The target is a four-helix bundle copper-binding protein from Verrucomicrobiota.

Target sequence: MWPPKFSDCIEACNTARRRCERLVTTALAQPDVNVVAATIAIARDCSRIATLTTQLLERGSKYAYPLCDLCAHACEELAKACDKHADIEAFSRCGEACRKCAQECGKLAKMKKPAKR

Starting minibinder sequence: EEEEEEEEEDDDDDDEEKEILREIIIIVLRAMSRGRNSRNLIRLLAKWAASNGFSDEDFEKIIAEVT

This is the structural model for those sequences.
Amino acid sequence: MWPPKFSDCIEACNTARRRCERLVTTALAQPDVNVVAATIAIARDCSRIATLTTQLLERGSKYAYPLCDLCAHACEELAKACDKHADIEAFSRCGEACRKCAQECGKLAKMKKPAKR
Amino acid sequence: EEEEEEEEEDDDDDDEEKEILREIIIIVLRAMSRGRNSRNLIRLLAKWAASNGFSDEDFEKIIAEVT
Repeated sequence: MWPPKFSDCIEACNTARRRCERLVTTALAQPDVNVVAATIAIARDCSRIATLTTQLLERGSKYAYPLCDLCAHACEELAKACDKHADIEAFSRCGEACRKCAQECGKLAKMKKPAKR
Repeated sequence: EEEEEEEEEDDDDDDEEKEILREIIIIVLRAMSRGRNSRNLIRLLAKWAASNGFSDEDFEKIIAEVT
């Protein structure tokens, strides 16, 4: 049904979404939430963008590849934010998943070309 | 749609790409701004739009249309 490359991207996006949700839960339990508040905001946005990306890929939307570009951009930013708190396991794992997701989404985004006829 | 008016090689490709990117921004904002505006989402989208050739003015017009 799906090309194999969609499957890898969908799996990476789902993993990133789950790790973002775990990150938010862990971050809200930190002694000083203000230190990680910016990362929480990024993680919440990334989780929803990743979800939307998988939906468009599964539906074969013409917007799927451009959205993959946005998703890769967002995941790269979250991974950088996670690096600031890599001593916290949930942040380190989320950063790892986000880099994989950015890599897979970037592959699909690069396949997008204007000439669609 | 347009039949013969596209015979010449113009910069229409840039307009089509920008229209698609505009639609992505609108879709994301509408899907994710439910109930509350996210400053981080708007900042992230602005940075992404700039990397794709949008002016700050173009981006602000999109935001005003959606919000």

All structures and outcomes here are computed predictions, and none has been tested at the bench.

The p.Leu44His variant will presumably show much weaker binding than the baseline, which is the starting design. Leu44, in the binder's second helix, rests against the target's His73 and Ala74, whereas histidine lies against the target's Glu77 instead. The binder also loses the hydrogen bond from Asn40 to target Asp45, the salt bridge from Arg43 to target Glu77, and the contact of Lys47 with target His73. A flat, polar ring probably fits this spot less well than leucine and unsettles its neighbors.

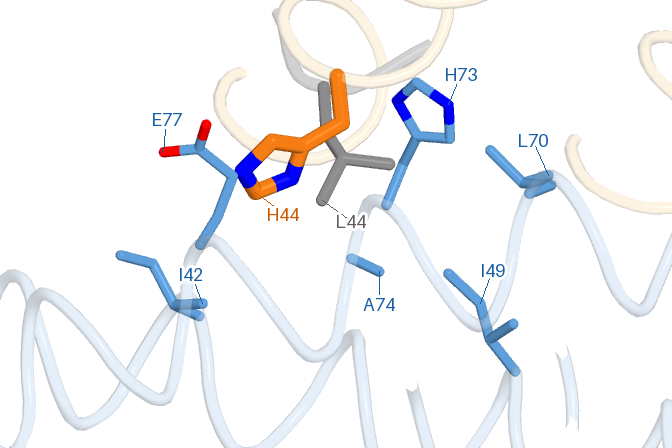
Close-up of p.Leu44His near target Leu70, His73, Ala74 and Glu77, with the old side chain in gray, the new one in orange and target residues in blue. Throughout, dashed lines are the polar contacts of just the one model drawn; only those that persist from model to model count as bonds in the text.

The variant combining p.Arg43Gln and p.Leu44Tyr shows far poorer predicted binding. Neutral glutamine gives up the salt bridge to target Glu77 and finds no lasting partner, while tyrosine meets the target's Leu70 and His73 but leaves Ala74. The binder shifts on the target. Its Trp48 now reaches target Pro66, but in its first helix Ile20 comes off Pro66, Ile27 comes off target Tyr63, and Met32 loses a backbone hydrogen bond to target Arg48. The lost charge, the bulky ring or both could be responsible.

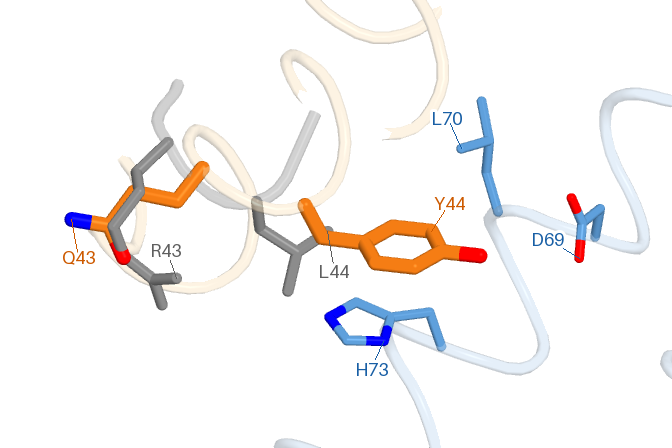
Close-up of p.Arg43Gln and p.Leu44Tyr with target Asp69, Leu70 and His73, the old binder laid onto the new pose.

With the double replacement p.Glu17Leu and p.Ser38Ala, target binding is predicted to be greatly diminished. In the baseline, Glu17 of the binder's first helix forms a salt bridge with target Lys112, and Ser38, in the loop between the binder's helices, hydrogen-bonds to target Asp45. Neither nonpolar side chain can make such a bond. The variant cannot be placed reliably on the target, so its contacts are unknown, and the loss cannot be assigned to either replacement alone.

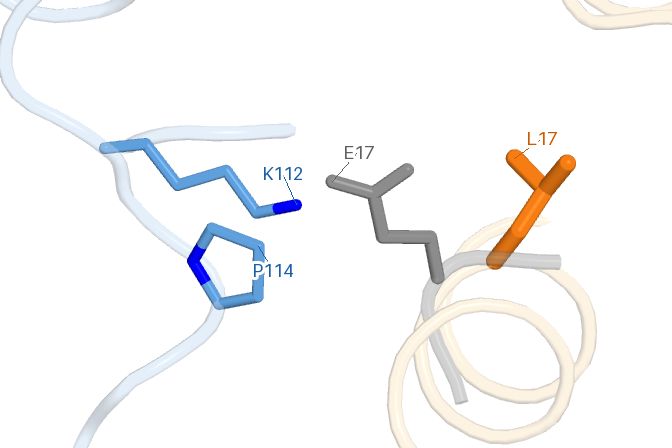
Close-up of p.Glu17Leu with target Lys112 and Pro114, the variant laid onto the earlier design's pose.

As far as binding the target goes, p.Leu41Arg is expected to be highly detrimental. Leu41, early in the binder's second helix, lies against target Asp45 and makes a backbone hydrogen bond to it. Arginine might seem a natural partner for an aspartate, yet no dependable binding arrangement emerges. Possibly the long, charged side chain cannot be accommodated where leucine sits, close also to the target's hydrophobic Ile49 and positive Arg48.

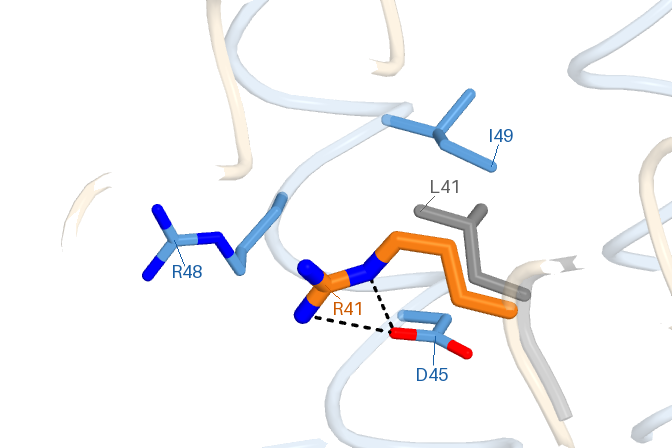
Close-up of p.Leu41Arg with target Asp45, Arg48 and Ile49.

For the p.Asn40Gly variant, the modelled interface with the target binds worse. Asn40, near the start of the binder's second helix, does two jobs: it sits against the target's Ala41 and Ile42, and it hydrogen-bonds to target Asp45. Glycine has no side chain and keeps no consistent hold on the target. Losing both the surface contact and the bond is a plausible explanation, and glycine may also make the helix more flexible.

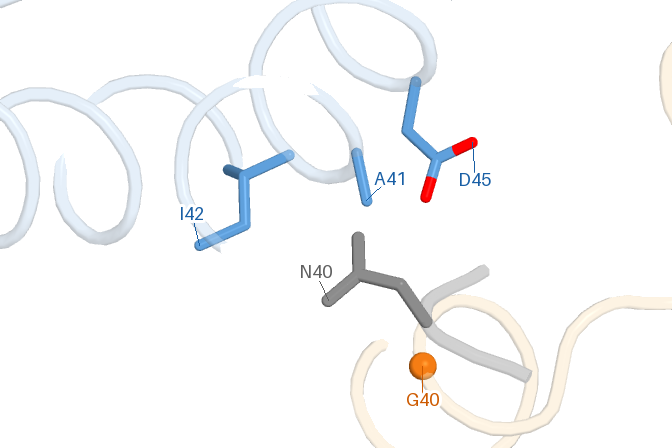
Close-up of p.Asn40Gly with target Ala41, Ile42 and Asp45.

With p.Leu44Asn, the overall complex seems much more loosely bound in the prediction. Asparagine is close to leucine in size but polar, and it only grazes the target's Asp45 and Glu77 instead of resting against His73 and Ala74. As with histidine, the binder's Arg43 loses its salt bridge to target Glu77 and its Lys47 leaves target His73. This suggests that the site needs hydrophobic character as well as a suitable size.

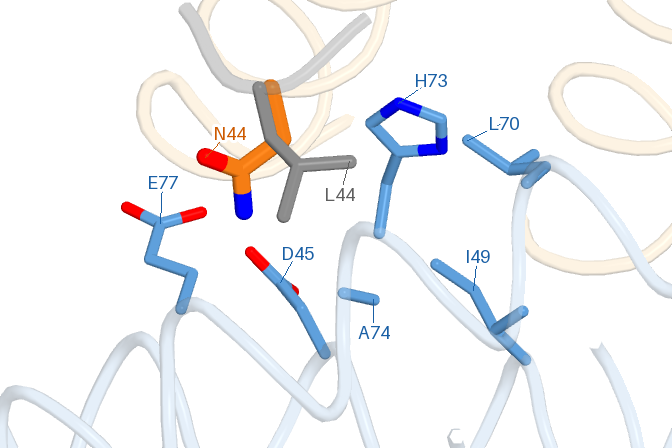
Close-up of p.Leu44Asn with target Asp45, His73, Ala74 and Glu77.

The p.Met32Asn variant will presumably show binding on par with the baseline. Met32, at the end of the binder's first helix, lies across the target's Asp45, Arg48 and Ile49 and makes a backbone hydrogen bond to Arg48. Asparagine merely brushes Arg48, and the binder's Leu44 and Lys47 both lose touch with target His73. The contacts would suggest a penalty and do not explain its absence. Methionine appears less important than its footprint implies, and the baseline stays as it is.

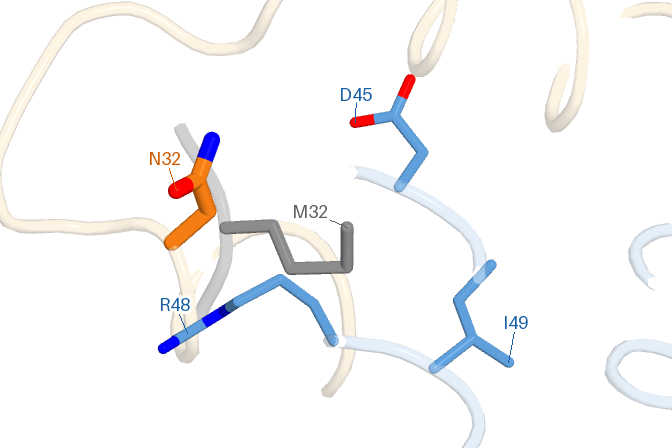
Close-up of p.Met32Asn with target Asp45, Arg48 and Ile49.

The variant carrying p.Glu23Gln and p.Asn37Val shows better predicted binding. Position 23, in the binder's first helix, leans on target Tyr63 as either glutamate or glutamine. Position 37, in the connecting loop, has no persistent partner on the target before or after. The contacts therefore do not account for the gain. Removing a charge beside the aromatic ring might help, as might stiffening the loop with valine, but neither replacement is tested alone. Both are carried into the new baseline.

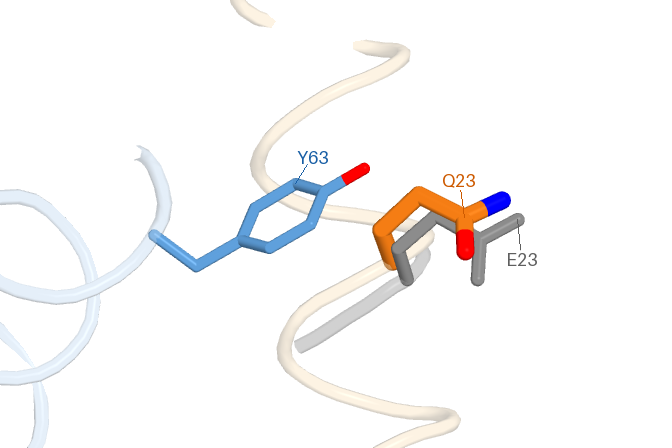
Close-up of p.Glu23Gln with target Tyr63.

With p.Ile27Val and p.Leu44Lys together, computed target binding is sharply diminished. In the baseline, Ile27 of the binder's first helix contacts target Tyr63, and Leu44 contacts target Ala74. The variant settles into no trustworthy position, so there are no new contacts to compare. A charged lysine in place of leucine fits the pattern of poor results at position 44, although shortening Ile27 may contribute too.

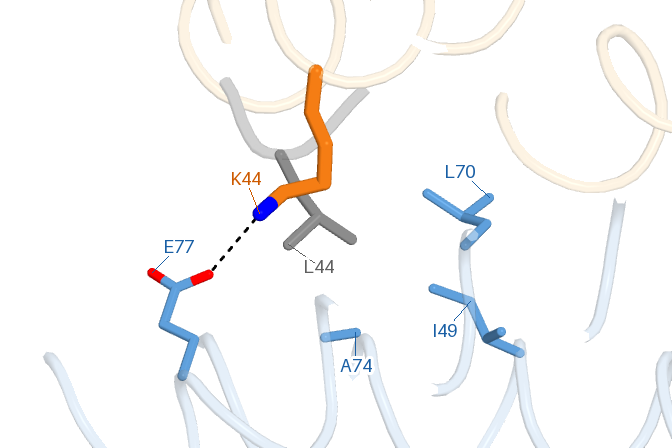
Close-up of p.Leu44Lys with target Ile49, Leu70, Ala74 and Glu77.

As far as binding the target goes, p.Asp13Glu is predicted to be neutral. Asp13, at the acidic beginning of the binder's first helix, forms a salt bridge with target Lys113 in the current baseline. Glutamate keeps the charge but does not maintain the bridge, and the binder's Leu41 no longer lies against target Asp45. The bridge is probably peripheral, and exposed ion pairs often add little because water competes for both partners. The replacement is not kept.

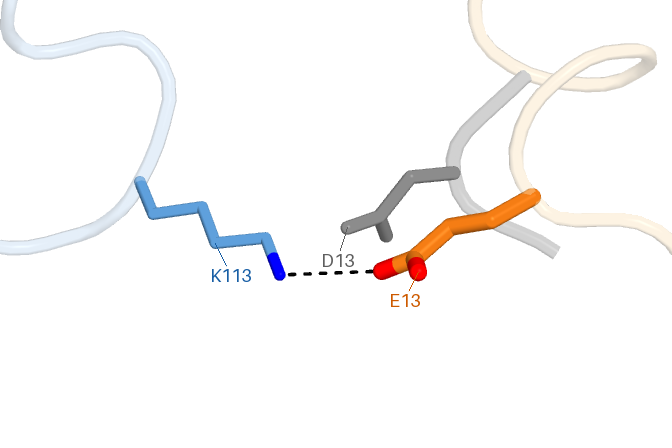
Close-up of p.Asp13Glu with target Lys113.

For the p.Ile24Val variant, the interface with the target is predicted to bind better. Position 24, in the middle of the binder's first helix, nestles against the target's Tyr63, Pro66 and Leu67, and valine keeps these partners despite being one carbon smaller. Elsewhere, the binder's Leu44 gains contact with target Leu70, its Leu41 stops resting against target Asp45, and its Arg34 comes near the similarly charged target Arg48. The smaller hydrophobic side chain may let the helices seat more comfortably, outweighing any repulsion. This variant becomes the baseline.

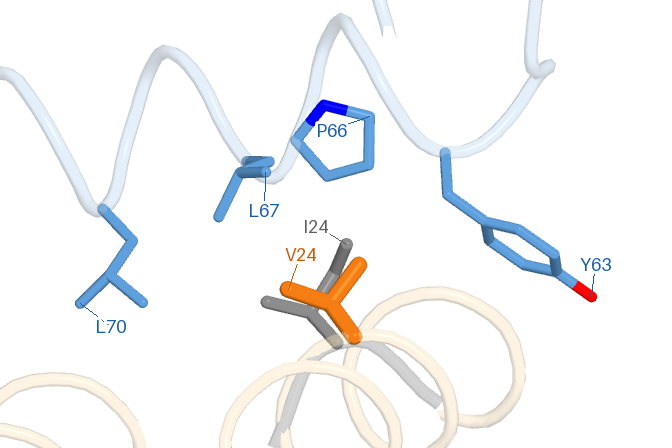
Close-up of p.Ile24Val with target Tyr63, Pro66, Leu67 and Leu70.

With p.Glu9Tyr and p.Asn40Glu, the modelled complex seems more loosely bound. Position 9, in the binder's acidic N-terminal tail, does not engage the target as either residue. Glu40 still sits against the target's Ala41 and Ile42, but the hydrogen bond to target Asp45 is gone and a negative charge now lies near that aspartate. The binder's Arg34 moves away from target Arg48, which evidently does not compensate. Position 40 is the likelier cause, though this pair alone cannot establish it.

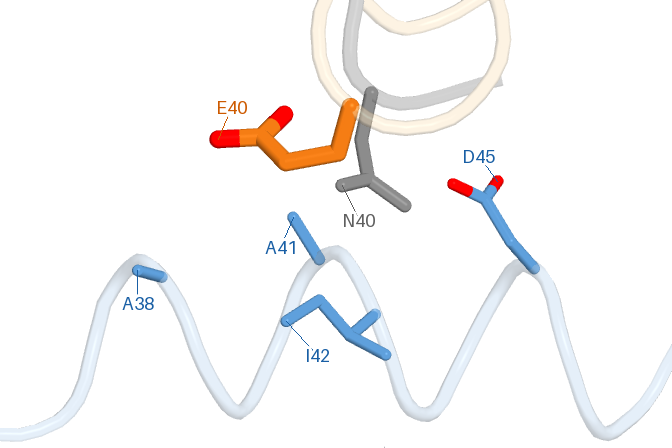
Close-up of p.Asn40Glu with target Ala41, Ile42 and Asp45.

The p.Ser51Gln variant will presumably bind about as well as the baseline. Ser51, farther along the binder's second helix, makes no regular contact with the target, while the longer glutamine reaches target His73 and hydrogen-bonds to it. A bond at the edge of an interface may only repay the cost of shedding water and fixing a flexible side chain. The replacement is not carried forward.

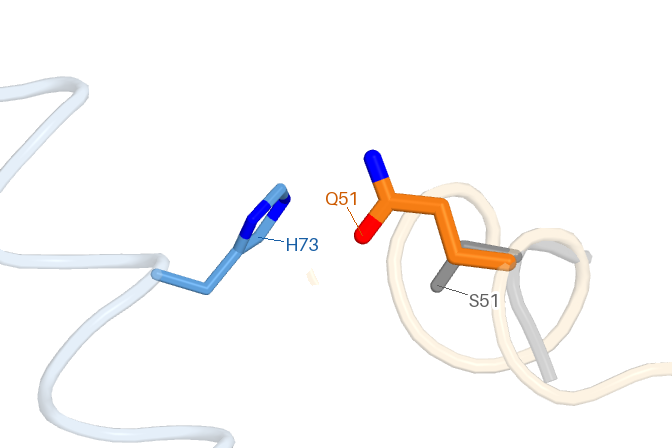
Close-up of p.Ser51Gln with target His73.

The variant with p.Glu2Arg and p.Leu21Arg shows essentially unchanged predicted binding. Position 2, in the binder's tail, stays unengaged despite the charge reversal. In the first helix, Leu21 only skims target Pro66, whereas arginine lies more fully against it, presumably through its hydrocarbon stem. Meanwhile the binder's Met32 loses its backbone hydrogen bond to target Arg48. These changes may offset each other or simply matter little, and neither replacement is kept.

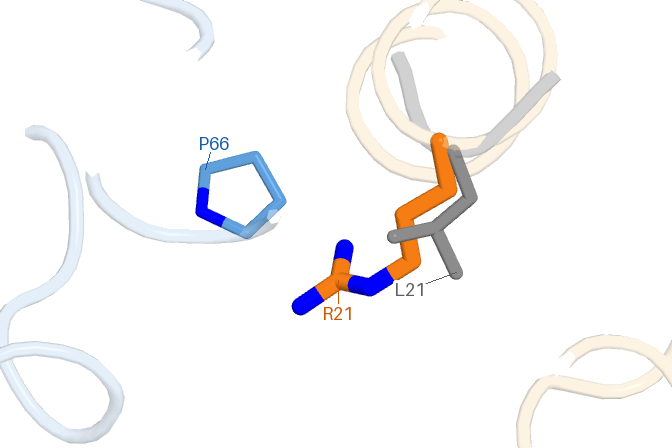
Close-up of p.Leu21Arg with target Pro66.

With p.Glu9Tyr alone, computed target binding is preserved. Neither glutamate nor tyrosine at this position in the binder's tail holds on to the target, and the baseline is unchanged. Since the tyrosine is harmless by itself, the earlier loss in the paired variant most likely comes from p.Asn40Glu. Both glycine and glutamate at position 40 forfeit the hydrogen bond to target Asp45, which points to that bond as their shared shortcoming.

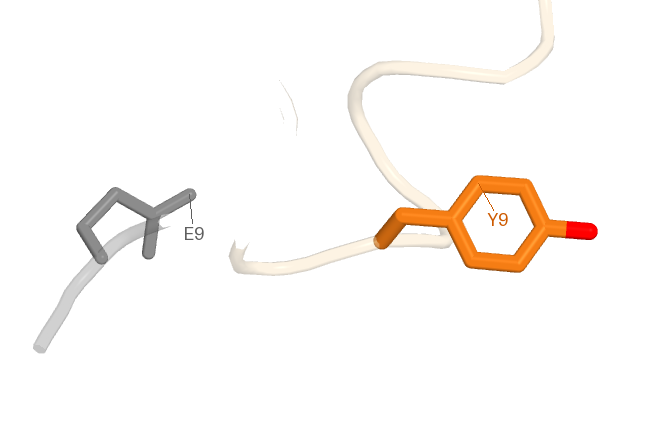
Close-up of p.Glu9Tyr, the old binder laid onto the new pose, with no target residue near enough to be drawn.

As far as binding the target goes, p.Met32Leu is expected to be neutral. Leucine stays against target Arg48 but gives up methionine's contact with target Ile49 and the backbone hydrogen bond to Arg48. The binder's Arg34 also moves away from that arginine. With polar asparagine and hydrophobic leucine both tolerated, position 32 appears undemanding. Methionine is retained.

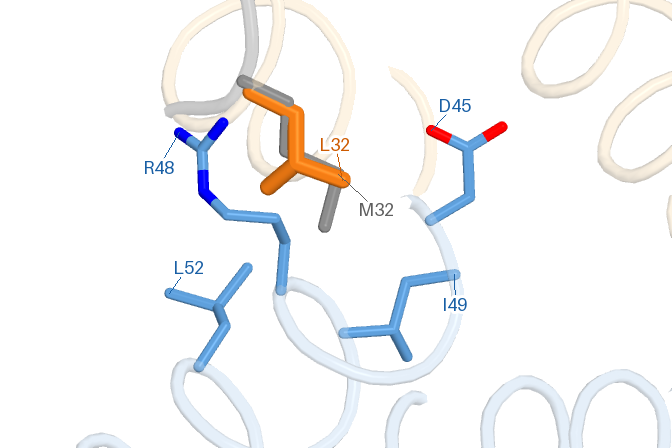
Close-up of p.Met32Leu with target Asp45, Arg48, Ile49 and Leu52.

The best design overall carries p.Glu23Gln, p.Ile24Val and p.Asn37Val. It is predicted to bind better than the starting design, and its interface is modelled with confidence.

Final sequence: EEEEEEEEEDDDDDDEEKEILRQVIIIVLRAMSRGRVSRNLIRLLAKWAASNGFSDEDFEKIIAEVT

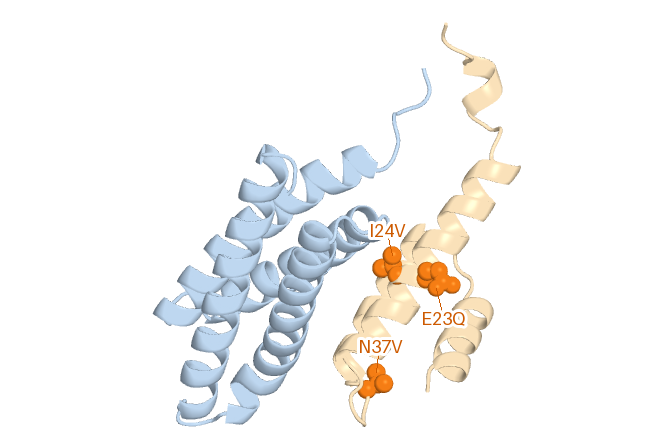
The whole final complex, with the target in pale blue, the binder in pale orange and the side chains that differ from the start as orange spheres.

Against this target, the predictions favor a binder with compact hydrophobic side chains at the center and matched polar groups around them. In the binder's first helix, Ile20, Gln23, Val24 and Ile27 gather around target Tyr63. Valine is preferred to isoleucine at position 24, where it also meets the target's Pro66 and Leu67, while Gln23 and the loop's Val37 are supported only as a pair. In the second helix, Leu44, Leu45 and Trp48 cover target Leu70, and Trp48 also hydrogen-bonds to target Asp69, though positions 45 and 48 are untested. Leucine is favored at both 41 and 44.

Around target Asp45, the predictions favor neutral hydrogen-bonding partners, most clearly the binder's Asn40, joined by Ser38 and the backbone of Leu41. Opposite charges flank the interface, with the binder's Glu17 pairing with target Lys112, and its Arg43 and Lys47 with target Glu77. Keeping Glu17, Ser38 and Arg43 is prudent, although none is tested alone. The changes to avoid are polar, charged or bulky aromatic residues at binder position 44, arginine at 41, and glycine or an acid at 40. The replacements tried at binder positions 2, 9, 13, 21, 32 and 51 leave predicted binding about the same, even where they add or remove a contact.